Designing a minibinder for molybdopterin-guanine dinucleotide biosynthesis protein B

The target is bacterial molybdopterin-guanine dinucleotide biosynthesis protein B, or possibly one domain of it.

Target sequence: MRFMKPVVITGPSANTGKTELCCRLLRAFAGTQALKITRFHRESHCPVHGAHEHADDACDGCDPAPFGFELVTDQARLRTPGKDTDRFAQAGASAVLWLRAAPHVFEYALSAALKQLDMTRPLLIEGNSAAAVSALDAKVVVIWPQVTRGVKASVYPALKRCHHLVLVEAGEEPRRRWPPTLRQTCERLGLPQSRLPEPLWLGAQWWREQGALPELAQALQVELGQGLAFEATGP

The binder is a 79-residue miniprotein with two main helices.

Starting sequence: GDDEDDEGLTPAQRRYKRLKRQLYARLDQYKEVRRRKARDGDTDADRAAEARLYREIAVLYHLAMAAFEAVEREEEAAR

Folding the sequences together gives this model.
């Protein structure tokens, strides 16, 4: 029995392709578990303010958590049509969990979530915050499109420990130009491009192509490729 | 870690690390009280401990949140 390092999928902002990348990897690697992370910080969810201290409706759609995190295991919530967790299940994830947590309790909440998963089997984690937990022995994937709507600071730890850099082309012609916001972010962090992995390139419409991830799937074969076929082929 | 693991941390980072440790310890204690109540039934002592720990966690949660934000501002300023 081999221990599998989880694979953490990160990106600079919402709508950068993280969820689609996870779904593609889940389809490619049967039996992989999925953990979705949502980082939140709402005053109505903290123990100091409680559920009864509402100034307005700023936290509509968030259930109060008594200690700033919630591990969602309820299938009705996880399989709500349109949610990322439902997409993971449809992609064939063998288990799906959703962790919602404030930053200052995140490490505690992540440990609780991992105890409900089988760490001897493949695990995909979608969410930047997991890459900031140095105690988590994981492979970190950073996906970065040519255009972003800002860059979340939560991606900075992921860049610093990046094992696989996935870059998306700007248009139909492969130009292989680094995204401007990635270059700017690296400059801001004092992180030379030579310290990042050689990029794996996806076409501009990669999400429309089936089987478009052969290089990334091969690169993650150790972490995600588990099953009888692996045992039959030996070391 | 111990105090030597704090080498190279700013005062804000050390405060955040310390408050996280205190908060996590209280969360563990709260979980143990909850397990004990479920296993052995409610007692006045366990009910009092649960209420005290809940209030302590609420304070530590707020302090740790503020300390985290201070570290974030410090790191943003340092570029």
């Amino acid at each position: 029995m081999r221990f599998m390092k989880p694979v953490v999928i990160t990106g600079p902002s919402a709508n950068t392709g993280k969820t689609e990348l996870c779904c593609r990897l889940l389809r490619a690697f049967a039996g992989t578990q999925a953990l979705k992370i949502t980082r939140f910080h709402r005053e109505s969810h903290c123990p100091v303010h409680g559920a009864h201290e509402h100034a307005d409706d700023a936290c509509d759609g968030c259930d109060p958590a008594p200690f700033g995190f919630e591990l969602v295991t309820d299938q009705a919530r996880l399989r709500t049509p349109g949610k990322d967790t439902d997409r993971f299940a449809q992609a064939g994830a063998s288990a799906v969990l959703w962790l919602r947590a404030a930053p200052h309790v995140f490490e505690y909440a992540l440990s609780a979530a991992l105890k409900q998963l089988d760490m001897t089997r493949p695990l995909l984690i979608e969410g930047n915050s997991a890459a900031a937990v140095s105690a988590l022995d994981a492979k970190v994937v950073v996906i970065w499109p040519q255009v972003t709507r800002g860059v979340k600071a939560s991606v900075y730890p992921a860049l610093k420990r990046c094992h696989h850099l996935v870059l998306v082309e700007a248009g139909e012609e492969p130009r292989r130009r680094w995204p401007p916001t990635l270059r700017q972010t690296c400059e801001r962090l004092g992180l030379p491009q030579s310290r990042l992995p050689e990029p794996l390139w996806l076409g501009a419409q990669w999400w429309r192509e089936q089987g478009a991830l052969p290089e990334l799937a091969q690169a993650l074969q150790v972490e995600l490729g588990q099953g009888l076929a692996f045992e039959a082929t030996g070391p | 870690g111990d105090d030597e693991d704090d080498e190279g941390l700013t005062p804000a980072q050390r405060r955040y690390k310390r408050l996280k440790r205190q908060l996590y310890a209280r969360l563990d204690q709260y979980k143990e009280v909850r397990r004990r109540k479920a296993r052995d039934g409610d007692t006045d002592a366990d009910r009092a401990a649960e209420a005290r720990l809940y209030r302590e966690i609420a304070v530590l949660y707020h302090l740790a949140m503020a300390a985290f934000e201070a570290v974030e501002r410090e790191e943003e300023a340092a570029r």

The site includes the target's Pro66 to Phe69 and Ala102 to Tyr108, stretches that run from loops into a strand and a helix, respectively. Every structure and outcome here is a computed estimate, and none has been measured.

Substitutions always refer to the binder. Each mutant is built from the reference, the best design so far, and compared with it. The first reference is the starting design, which the model cannot place reliably on the target.

1. Problem: Suppose we swap in I57F. Is that an upgrade for predicted binding? Solution: No, a downgrade. An aromatic ring replaces a branched side chain on helix 2, but neither version docks convincingly, so contacts cannot explain the loss.

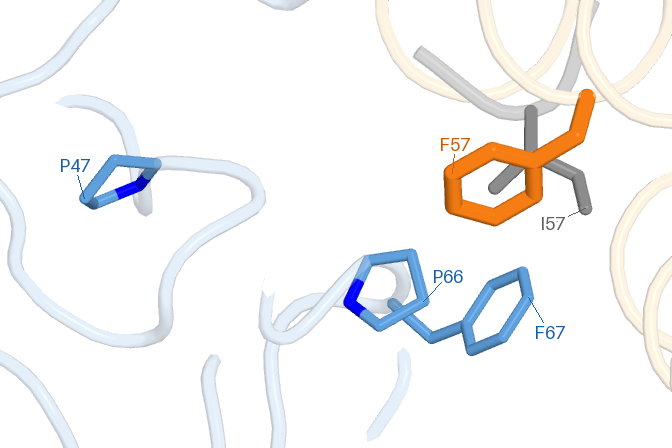
I57F near target Pro47, Pro66 and Phe67, with the old side chain gray, the new one orange and target residues blue. Here and below, any dashes link polar atoms that lie close in one sampled model; the discussion ignores those that don't recur across predictions.

2. Problem: Is Y24R+A58R+H62R predicted to bind worse than the reference? Solution: Yes, worse. One arginine enters helix 1 and two enter helix 2. The placement stays uncertain, and none can be blamed individually.

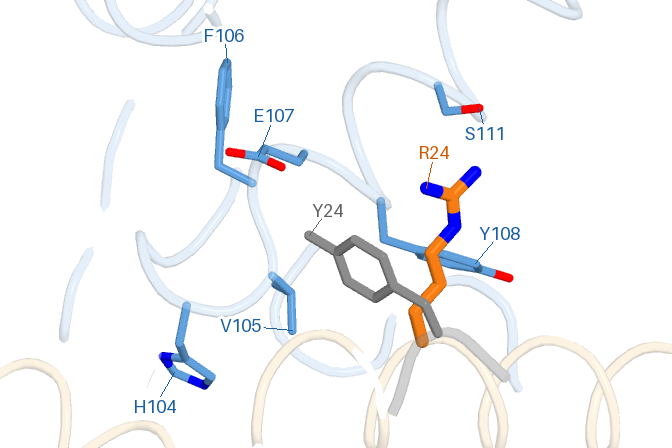
Y24R beside target His104 to Tyr108.

3. Problem: Does E69D reduce predicted affinity? Solution: No, it leaves it about as is. The shorter acid on helix 2 keeps its charge and makes no lasting contact with the target. The reference stays.

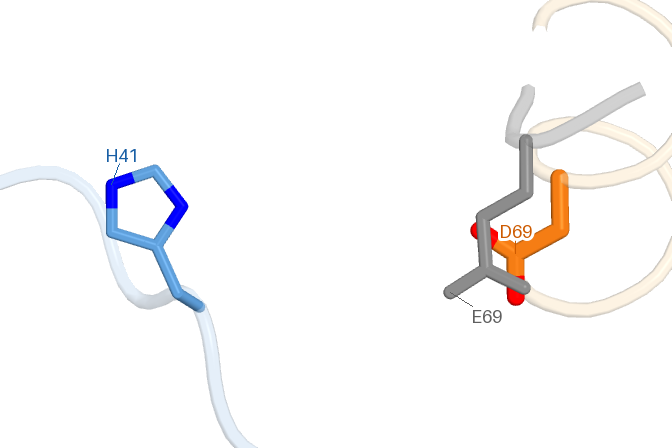
E69D with target His41.

4. Problem: With L23M, does the modelled binder become less sticky? Solution: Yes, less sticky. This helix 1 side chain becomes more flexible, but the binding mode remains unresolved and offers no explanation.

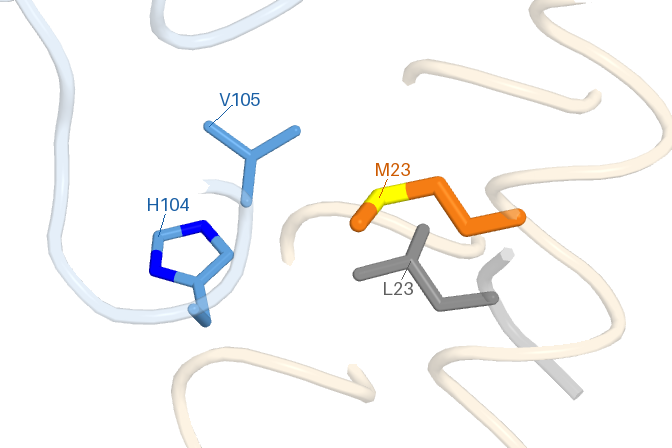
L23M near target His104 and Val105.

5. Problem: How does predicted affinity change with L27M? Solution: It rises, and this mutant becomes the reference. The binder now has a defined placement, with Met27 of helix 1 resting against target Phe67, Phe69 and Tyr108. Unbranched methionine probably adapts to these rings better than leucine does.

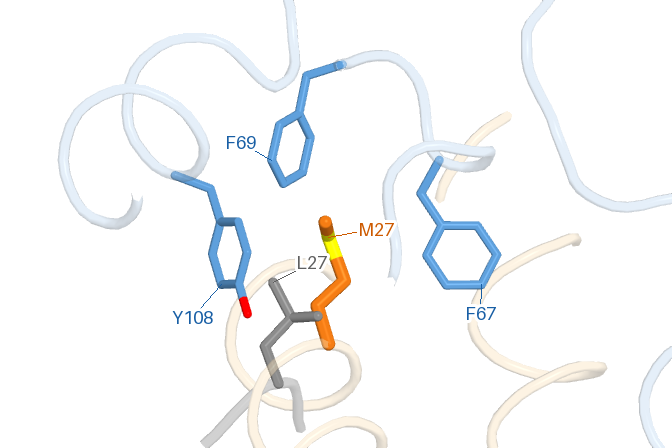
L27M with target Phe67, Phe69 and Tyr108.

6. Problem: Would Y24W be an upgrade for predicted binding? Solution: No, a downgrade. Tyr24 on helix 1 hydrogen-bonds to the backbone of target His104 and lies against Val105, Glu107 and Tyr108. With tryptophan, the docking becomes unreliable. The larger ring lacks the hydroxyl and may fit poorly.

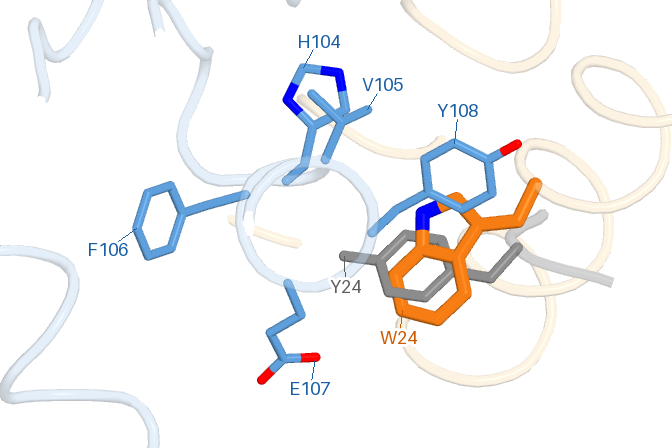
Y24W beside target His104 to Tyr108.

7. Problem: Is D42A+I57G+M65Q expected to bind worse than the reference? Solution: Yes, worse. Loop position 42 stays clear of the target. On helix 2, Gly57 gives up isoleucine's packing on target Phe67 and only grazes Pro66, while Gln65 keeps methionine's contact with target His104. The binder shifts: Met27 reaches target Val105, but Tyr24 loses both that residue and its bond to the His104 backbone. That may be the cost, though no single substitution is isolated.

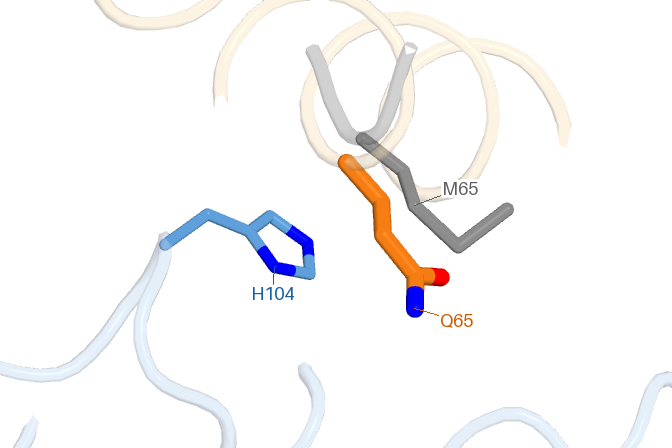
M65Q with target His104.

8. Problem: Does A58R+F68Y reduce predicted affinity? Solution: No, it raises it, and both substitutions carry forward. Position 58 has no stable contact before or after. Further along helix 2, Phe68 lies against target Pro103 and His104, whereas Tyr68 keeps Pro103 and hydrogen-bonds to target Arg39. The binder moves and Met27 leaves target Phe69. The new hydroxyl is a plausible benefit, but this mutant cannot separate the two changes.

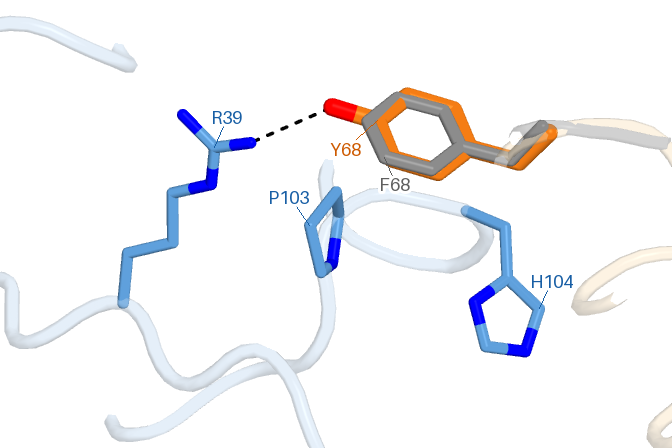
F68Y with target Arg39, Pro103 and His104.

9. Problem: With Y54H+A64T+E72L, is the binder predicted to be less sticky? Solution: Yes, less sticky. Helix 2 gains packing as the binder repositions, with His54 meeting target Phe67 and Thr64 pressing on target His104, which alanine only brushed. However, Leu72 cannot keep glutamate's salt bridge to target Arg39 and merely skims Arg42. That loss may outweigh the gains.

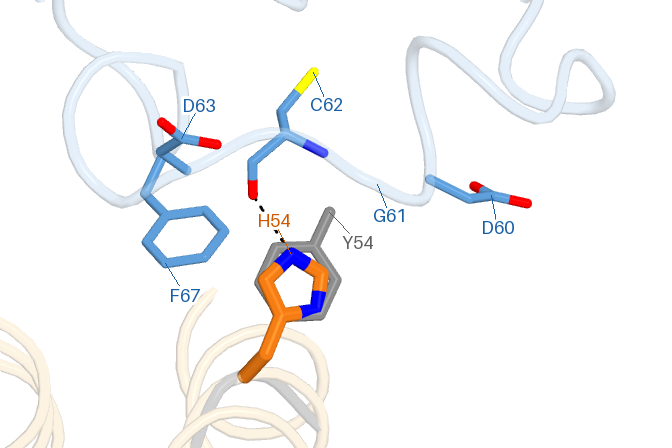
Y54H near target Asp60 to Asp63 and Phe67, with the old binder overlaid on the new pose.

10. Problem: What happens to predicted affinity with D28L+Y54H+R79V? Solution: It falls sharply. Asp28 on helix 1 touches target Tyr108 and hydrogen-bonds to it, while leucine keeps only the packing. The binder shifts, His54 grazes target Pro66, and terminal Val79 settles on target Arg188, which arginine only brushed. The missing hydrogen bond is a suspect, though the other substitutions may contribute.

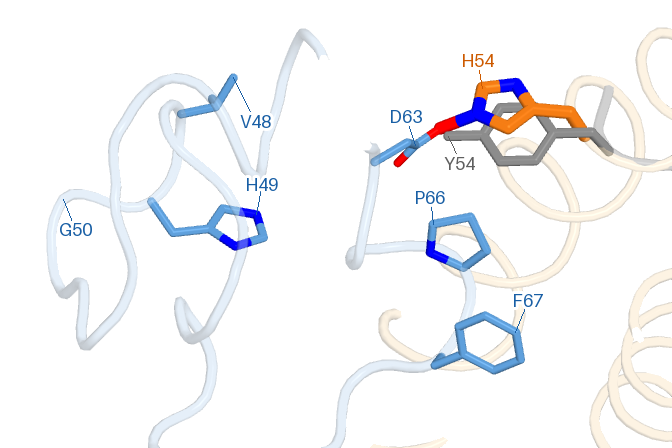
Y54H near target Asp63, Pro66 and Phe67.

11. Problem: Suppose we introduce Y24N. Is that a predicted upgrade? Solution: No, a large downgrade. In this reference, Tyr24 hydrogen-bonds to target Glu107 as well as the His104 backbone. With asparagine, the binder has no dependable placement. Since larger tryptophan also fares poorly, the site seems to need tyrosine's particular pairing of ring and hydroxyl.

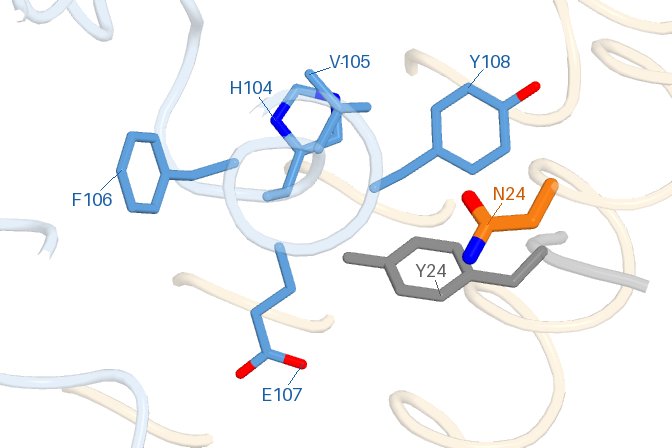
Y24N beside target His104 to Tyr108.

12. Problem: Is K31F predicted to bind worse than the reference? Solution: No, better, and it becomes the reference. Lys31 on helix 1 sits near the like charge of target Lys115. Phenylalanine removes that probable repulsion and nestles against target Phe67, Phe69 and Tyr108, a good chemical match. Binder Arg58 also gains a hydrogen bond to the backbone of target Pro66.

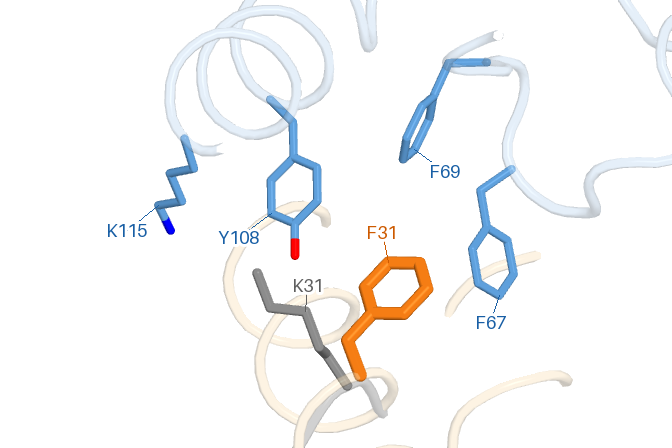
K31F with target Phe67, Phe69, Tyr108 and Lys115.

13. Problem: Does A64S+M65T reduce predicted affinity? Solution: Yes, it does. Ser64, like alanine, only brushes target His104, and Thr65 keeps methionine's packing there while adding a hydrogen bond. The contacts do not explain the decline, although both new residues favor helices less than the old ones.

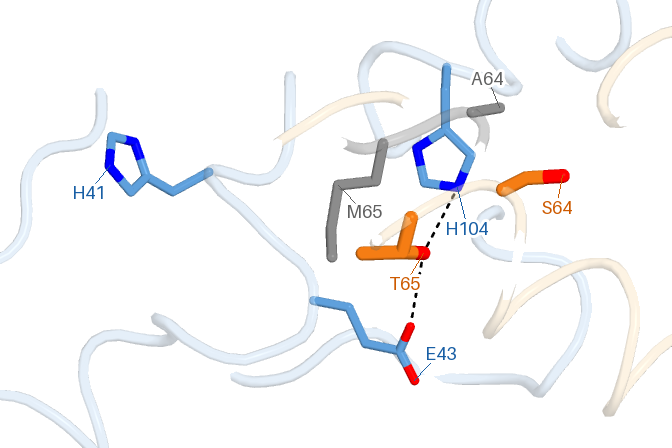
A64S+M65T with target His41, Glu43 and His104.

14. Problem: With Y68F, does the modelled binder become less sticky? Solution: Yes, less sticky. The ring still lies against target Pro103 and His104, but the hydrogen bond to Arg39 disappears. Binder Glu72 forms a salt bridge with that arginine, apparently without compensating. This reversal isolates the hydroxyl and supports its role in mutant 8.

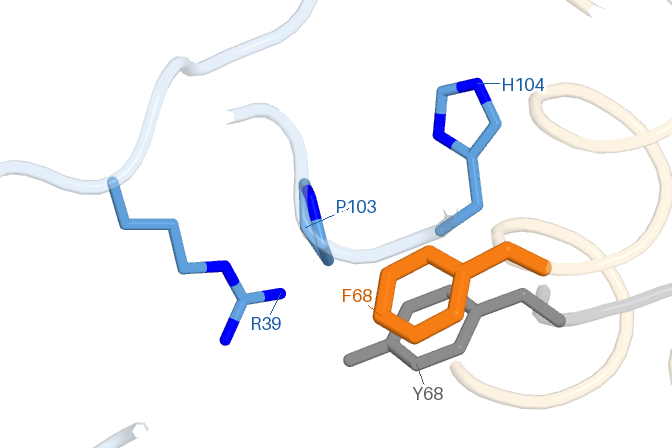
Y68F with target Arg39, Pro103 and His104.

15. Problem: How does predicted affinity respond to D28S+R58K? Solution: It holds steady, and the reference stays. Ser28 keeps only the backbone hydrogen bond with target Tyr108. Lys58 loses arginine's salt bridge to target Glu43 and its bond to the Pro66 backbone. These interactions seem dispensable here, so losing aspartate's side-chain bond may not fully explain mutant 10.

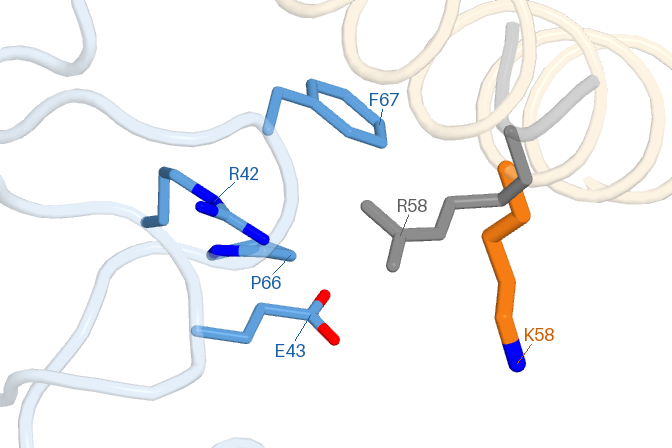
R58K with target Arg42, Glu43, Pro66 and Phe67.

16. Problem: Would M65Q alone be an upgrade for predicted binding? Solution: No, more of a wash, and it is not kept. Glutamine, similar in length to methionine, still leans on target His104. Binder Arg58 loses its bond to the backbone of target Pro66 at little apparent cost.

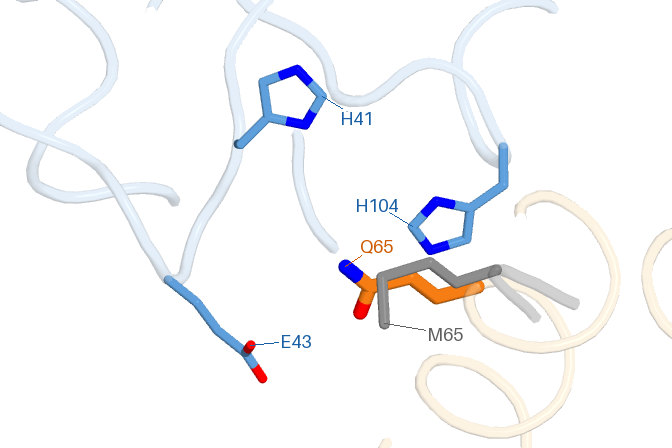
M65Q with target His41, Glu43 and His104.

17. Problem: Is A12L+I57G+M65Q expected to bind worse than the reference? Solution: No, better, and all three carry forward. Position 12 on helix 1 stays away from the target, and Gln65 remains on target His104. Gly57 only grazes target Phe67, where isoleucine packs, and binder Tyr54 leaves that ring too. Meanwhile Met27 gains target Phe69 and Val105, so helix 1 may seat better. I57G and M65Q also appear in mutant 7, which suggests their effect depends on the surrounding sequence.

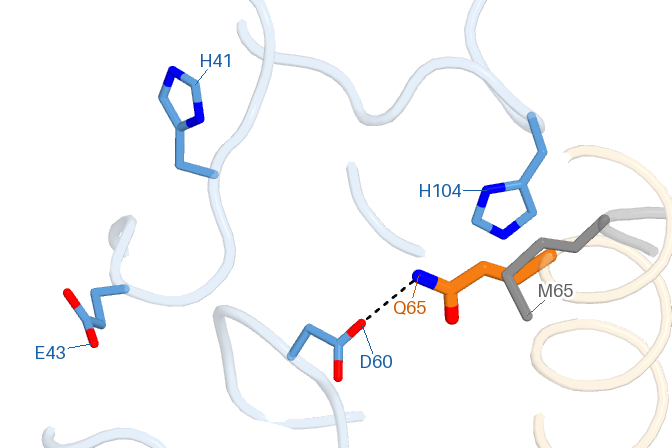
M65Q with target His41, Glu43, Asp60 and His104.

18. Problem: Does R34K reduce predicted affinity? Solution: No, it leaves it about the same. Both side chains are positive, and neither engages the target consistently from this spot on helix 1. The reference stays.

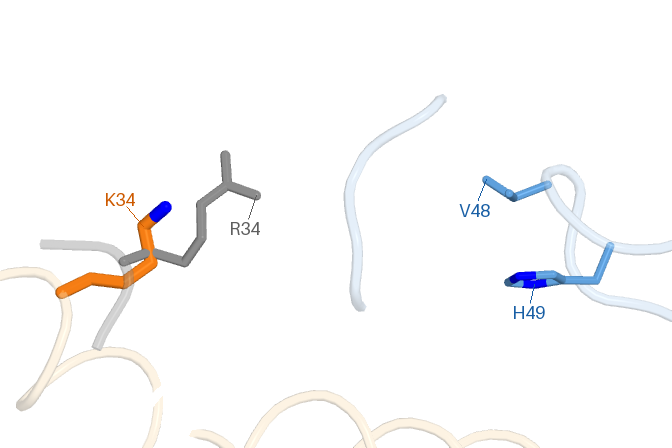
R34K with target Val48 and His49.

The best design is mutant 17, which carries A12L+L27M+K31F+I57G+A58R+M65Q+F68Y. It is predicted to bind far better than the start, with a confidently modelled interface.

Final sequence: GDDEDDEGLTPLQRRYKRLKRQLYARMDQYFEVRRRKARDGDTDADRAAEARLYREGRVLYHLAQAAYEAVEREEEAAR

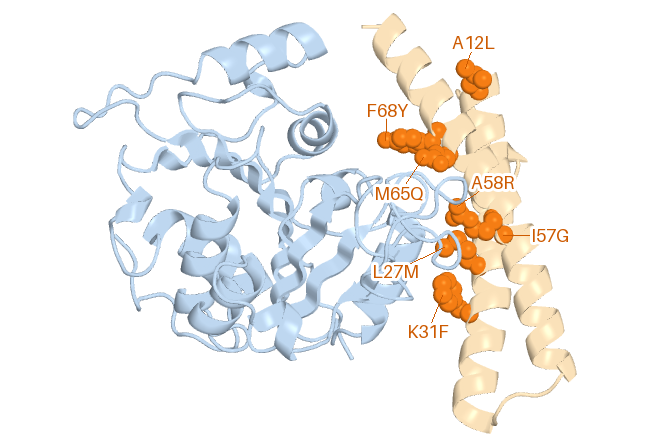
The final complex, with the target pale blue, the binder pale orange and side chains that differ from the start as orange spheres.

The predictions favor a binder that covers the target's Phe67, Phe69 and Tyr108 with hydrophobic side chains: flexible methionine at binder position 27 and phenylalanine at 31. They favor tyrosine at 24, bonding to the target's His104 backbone, and at 68, where it lies on target Pro103 and His104. The hydroxyl at 68 helps when tested alone, although its bond to target Arg39 is not evident in the final model.

Around this core, binder Tyr61 spans target Phe67, Gly68, His104 and Val105, and binder Lys20 pairs with target Glu107, though neither is tested by substitution. Position 28 appears to accept aspartate or serine beside target Tyr108, and position 65 takes methionine or glutamine against target His104.

The predictions disfavor replacing Tyr24, removing the hydroxyl from Tyr68, and placing lysine at 31 near target Lys115. More tentatively, since these changes come in combination, they argue against leucine at 28 or 72 and against serine and threonine together at 64 and 65.